The target is the Hcy-binding domain-containing protein from Miridae.

Target sequence: MHVFNVFPDIIVAGAVGSINAWRADGSEYSGEFCSGISRKDYISKHRPRVQALVDGGIDFFAFETLPCSEEALALIDLLKEFPGVKGWISFFGRNTTEISNGEKFAEAAIKCWERGRDQLVAVGVNCLDPAWVTPLFLSLKAADPTVPFVAYPNSGEKYDTAAKKWTPCESQKSVADYLPEWLDMGIAYVGGCCRNSAKDLRDMKRALDAWKEGRN

Starting nanobody, numbered sequentially along the chain: QVQLVESGGGLVQPGGSLRLSCAASGFTLSAIAVAWFRQAPGKEREGVSWLNSIIDSTTYVDSVKDRFTISRHNANNTVYLQMNMLKPEDTAIYYCAAYVGIFISSGLLFVAYWGQGTQVTVSS

All structures and outcomes here are computed, not measured, with each design judged at its predicted interface.

## Variant 1

Q: What does T28E+I54M+S57E+T59S do to the starting nanobody?

A: It ranks far worse, with no reliable pose. Originally, CDR1's T28 hydrogen-bonds to the backbone of target T146, and CDR2's I54 packs against target I11, F60 and Y189. CDR2's S57 and T59 only graze the target. No single substitution can be blamed.

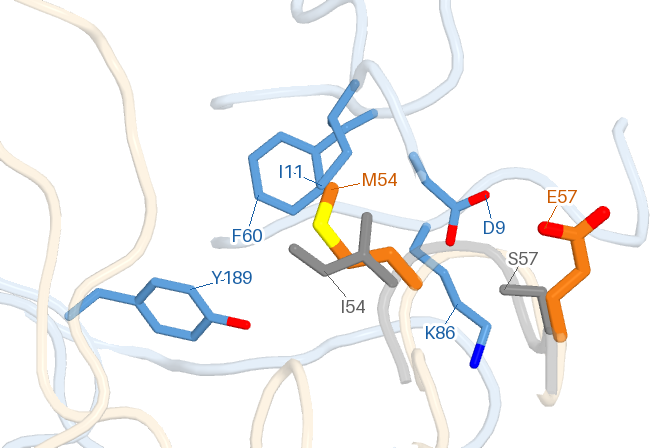
I54M and S57E on the earlier pose near target D9, I11 and F60, with old side chains gray, new ones orange and target residues blue. Dashes in these pictures mark polar contacts in a single prediction; only those that persist from model to model count as bonds in the text.

## Variant 2

Q: What about G107L in CDR3?

A: The prediction hardly moves. Glycine has no steady contact, and leucine only brushes target I11 and V12. Binder L108 and F110 gain packing on target I11, while binder F27 loses target A188. The start remains the current lead.

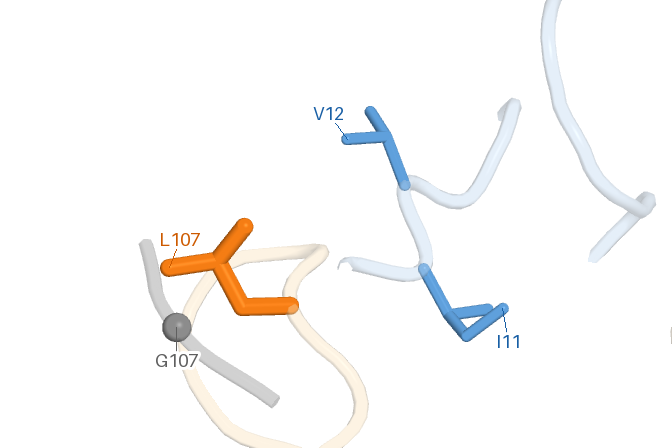
G107L near target I11 and V12, with the old binder laid onto the new pose.

## Variant 3

Q: How does F27W+I102F fare?

A: It comes out far behind in the prediction, lacking a credible pose. CDR1's F27 normally rests on target G186 and A188, and CDR3's I102 on target L208. Either larger side chain may crowd its site.

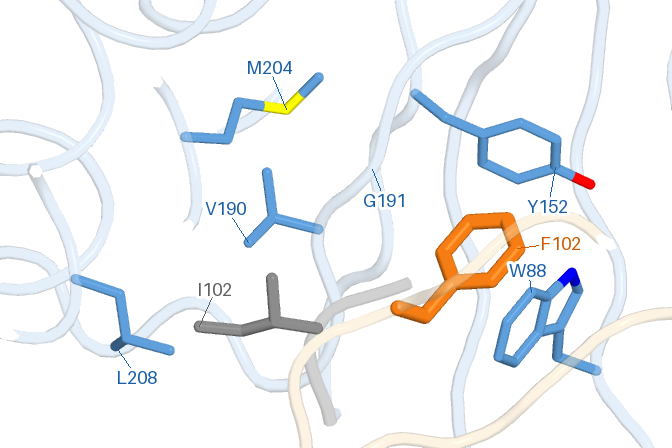
I102F near target V190, M204 and L208.

## Variant 4

Q: And V100A+A112W, both in CDR3?

A: Predicted affinity is much lower, and the pose is uncertain. In the current lead, V100 packs against target L183 and I187, while A112 skims target W211. Lost hydrophobic packing or added bulk could be responsible.

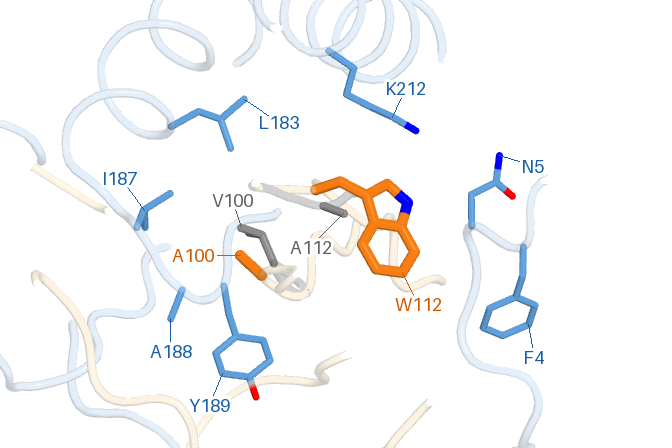
V100A and A112W near target L183, I187 and K212.

## Variant 5

Q: What follows from I32V+A33V in CDR1?

A: This pair ranks better and becomes the current lead. V32 keeps isoleucine's contact with target Y189 but loses A188, while V33, like alanine, sits against target F7. Binder I55 also gains target I11. Shifting bulk between neighbours may seat the loop better, though neither substitution is tested alone.

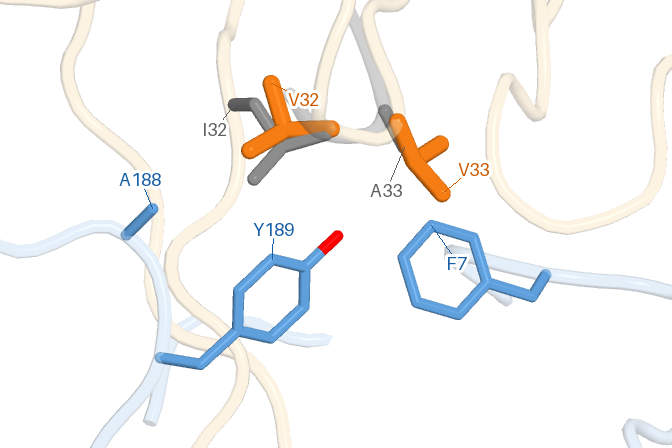
I32V and A33V near target F7, A188 and Y189.

## Variant 6

Q: What happens with I54L in CDR2?

A: Predicted affinity is about the same, so the current lead stays. Leucine retains target I11, F60 and Y189 and adds V121. This hydrophobic patch seems to accept either branching pattern.

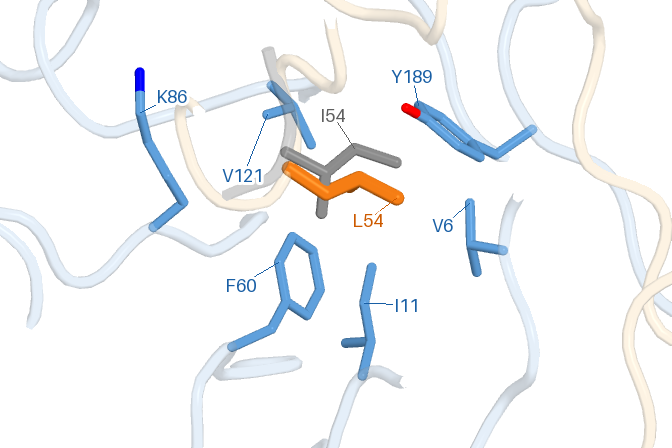
I54L near target I11, F60, V121 and Y189.

## Variant 7

Q: Where does V33I+I102Y land?

A: It falls behind in the prediction. I33 still meets target F7, and Y102 keeps isoleucine's target partners, V190 and L208. However, binder I55, T59 and F103 lose packing on target I11, P8 and V190, respectively. The added bulk may disturb the surrounding fit.

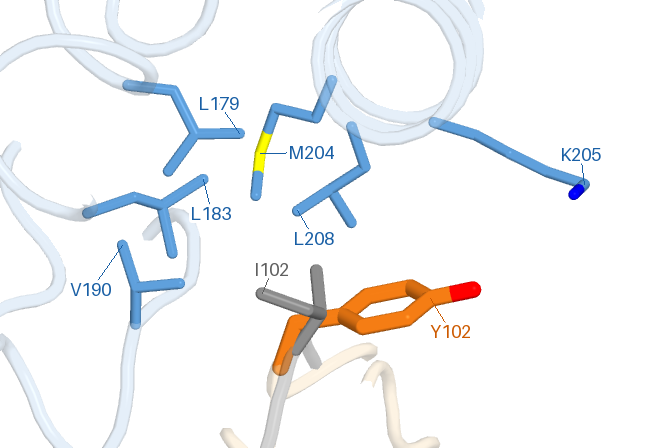
I102Y near target V190 and L208.

## Variant 8

Q: What comes of T28M+A31I+V33W+I104F?

A: It is predicted to diminish binding sharply, and no dependable pose emerges. Methionine lacks the hydroxyl suited to T28's bond with target T146. The other substitutions enlarge residues already in contact: A31 with target V121 and P148, V33 with F7, and CDR3's I104 with L201 and M204. Crowding is plausible.

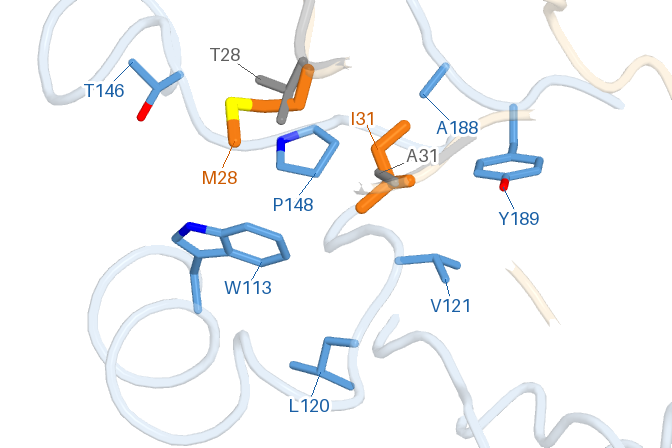
A31I and T28M near target V121, T146 and P148.

## Variant 9

Q: How does F110Y in CDR3 compare?

A: It ranks level with the current lead and is not kept. Phenylalanine packs against target F7, whereas tyrosine only grazes target F4 and I11. That F7 contact appears dispensable.

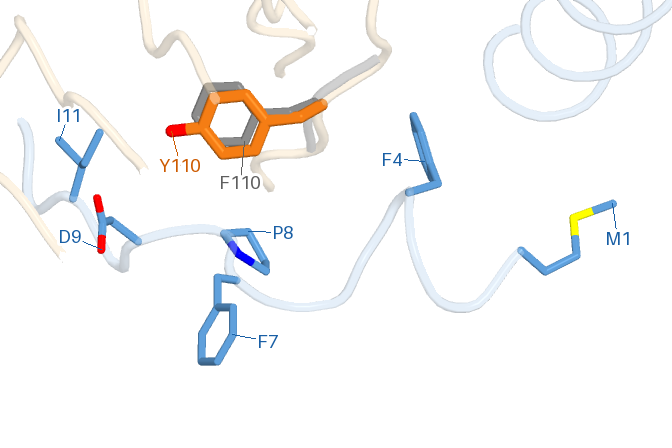
F110Y near target F4, F7 and I11.

## Variant 10

Q: What does I102Y+A112W do?

A: It ranks much worse, without a trustworthy pose. Large rings replace I102, against target V190 and L208, and A112, beside target W211. Y102 kept a pose in variant 7, whereas both W112 variants lack one, casting suspicion on tryptophan without isolating it.

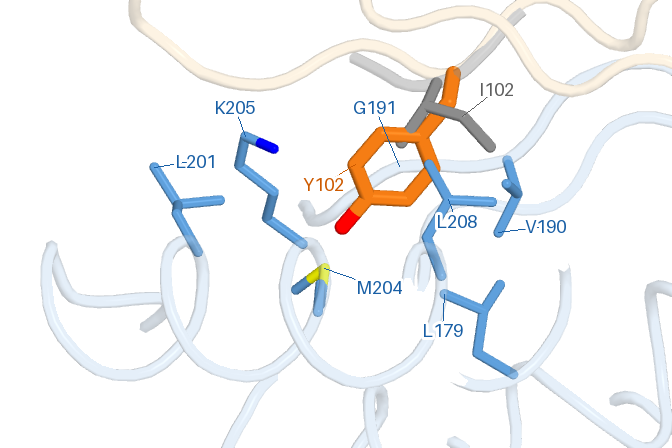
I102Y near target V190 and L208.

## Variant 11

Q: And F103I+F110H in CDR3?

A: The ranking is essentially unchanged, and the current lead stands. I103 keeps packing on target W88, Y152 and V190, and the backbone bond to V190, but loses Y189, G191 and G192. H110 only brushes target N5 and F7. An aromatic ring seems optional at 103.

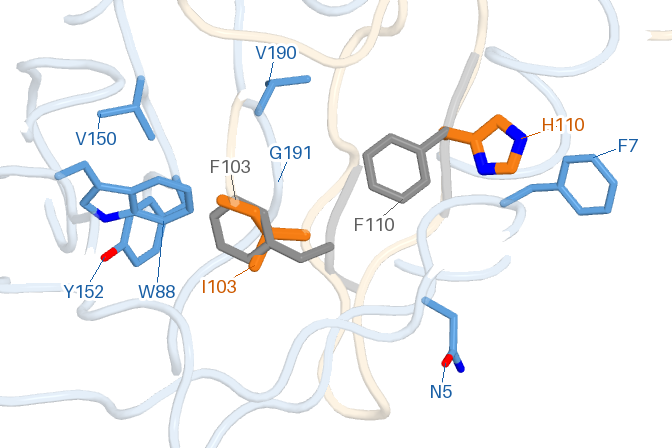
F103I and F110H near target F7, W88 and Y152.

## Variant 12

Q: What does G107L do in the current lead?

A: It comes out ahead in the prediction and is carried forward. Where glycine had no steady partner, leucine packs against target I10 and V12. The pose shifts: binder S106 and L108 form backbone hydrogen bonds with target A13 and I11, while binder N52 and I55 lose target D9.

CDR3 appears to pair with a target strand, aided by leucine's hydrophobic contact. Variant 2 made the same substitution without I32V+A33V, so the benefit seems to depend on context.

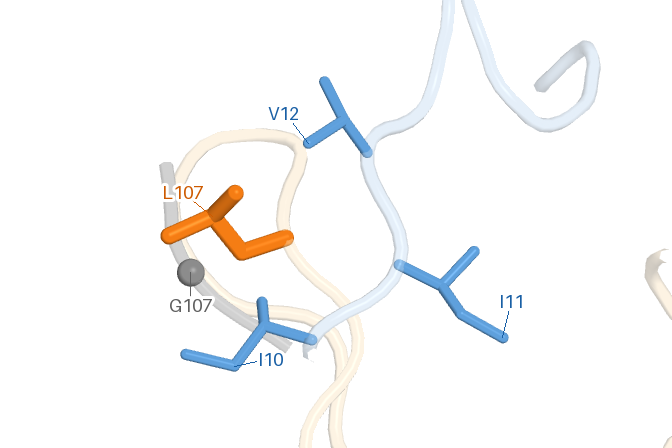
G107L near target I10, I11 and V12, with the old binder laid onto the new pose.

## Variant 13

Q: How does G26S+Y99W+F103M+L107I fare?

A: Predicted affinity drops steeply, and the pose is unreliable. Beforehand, CDR1's G26 skims target M185 and G186. In CDR3, Y99 meets target F4, F103 meets A13, W88 and Y152, and L107 meets I10 and V12. Reshaping several CDR3 contacts together may unsettle the loop.

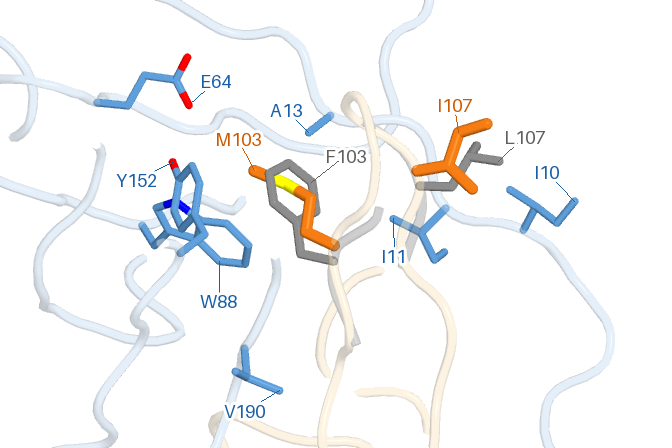
F103M and L107I near target I10, W88 and Y152.

## Variant 14

Q: What about I54L+L108I?

A: The pair ranks far worse. L54 keeps its target partners, but CDR3's I108 loses leucine's backbone bond to target I11 and its packing on I11, F60, W88 and Y189. Binder S106 also loses its bond to target A13, so the strand pairing appears to come apart.

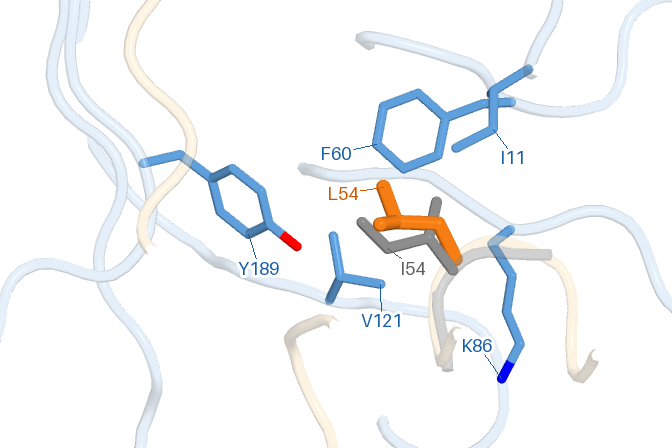
I54L near target I11, F60 and Y189.

## Variant 15

Q: What happens with A31G+I54L+I55R+L108I?

A: This combination is predicted to boost binding and becomes the current lead. G31 gives up target V121 but keeps its backbone bond to target Y189. In CDR2, R55 turns simple packing on target D59 into a salt bridge and reaches target I11. L54 and I108 preserve their predecessors' contacts.

Only A31G+I55R separates this from variant 14, so one or both apparently let isoleucine fit at 108. The complementary charge is a plausible contributor.

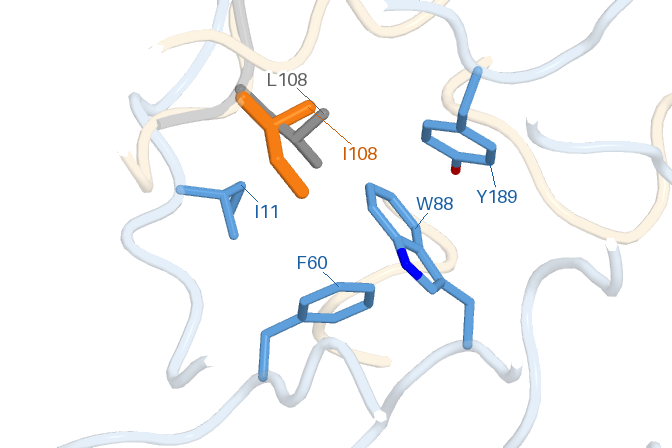
L108I near target I11, F60, W88 and Y189.

## Variant 16

Q: Where does S30R+L54I+R55L+F110H land?

A: Predicted affinity is lower. Where CDR1's S30 made only glancing contact, arginine packs on target W113 and R117, bringing like charges together. L55 loses the salt bridge to target D59, and binder D56 loses its bridge to target K86. I54 keeps the same partners, while H110 loosens contact with target I11. Poorer charge matching is a reasonable inference.

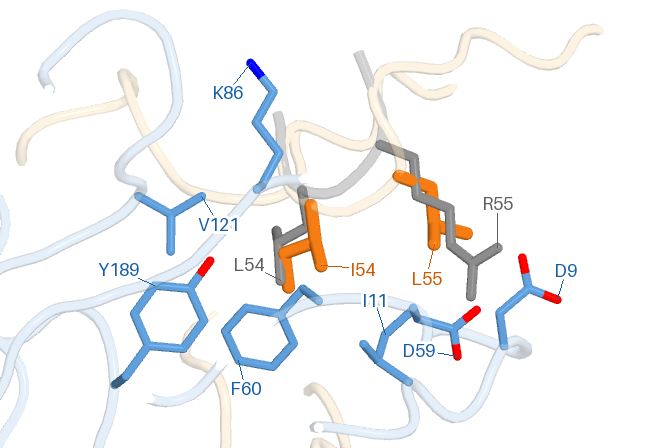
L54I and R55L near target I11, D59 and F60.

## What the target wants

Q: Which design ranks best, and what do the predictions favor?

A: Variant 15, carrying A31G+I32V+A33V+I54L+I55R+G107L+L108I, ranks far better than the start and has a confidently predicted interface.

Final sequence: QVQLVESGGGLVQPGGSLRLSCAASGFTLSGVVVAWFRQAPGKEREGVSWLNSLRDSTTYVDSVKDRFTISRHNANNTVYLQMNMLKPEDTAIYYCAAYVGIFISSLILFVAYWGQGTQVTVSS

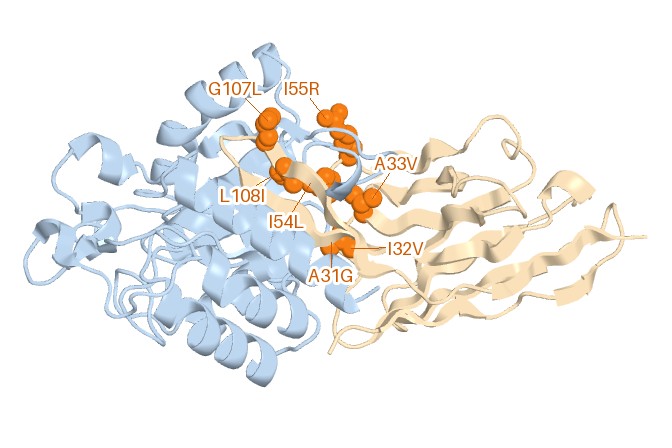
The final complex, target pale blue and binder pale orange, with side chains that differ from the start as orange spheres.

The predictions favor a hydrophobic CDR3 held by backbone hydrogen bonds: binder G101 and F103 to target A188 and V190, and binder S106 and I108 to target A13 and I11. Leucine suits binder 107, against target V12, and phenylalanine or isoleucine suits 103, against target W88 and Y152. Branched aliphatic side chains at binder 54 and 108 cover target I11, F60 and Y189, though isoleucine at 108 depends on context.

In CDR1, the predictions favor small residues at 31 to 33, with T28 retained against target T146. In CDR2, they favor complementary charges: R55 opposite target D59, and D56 opposite target K86.

Approach larger side chains at binder 27, 33, 102 and 112 cautiously, and avoid positive charge near target R117. These warnings rest on combined substitutions, so each remains an inference.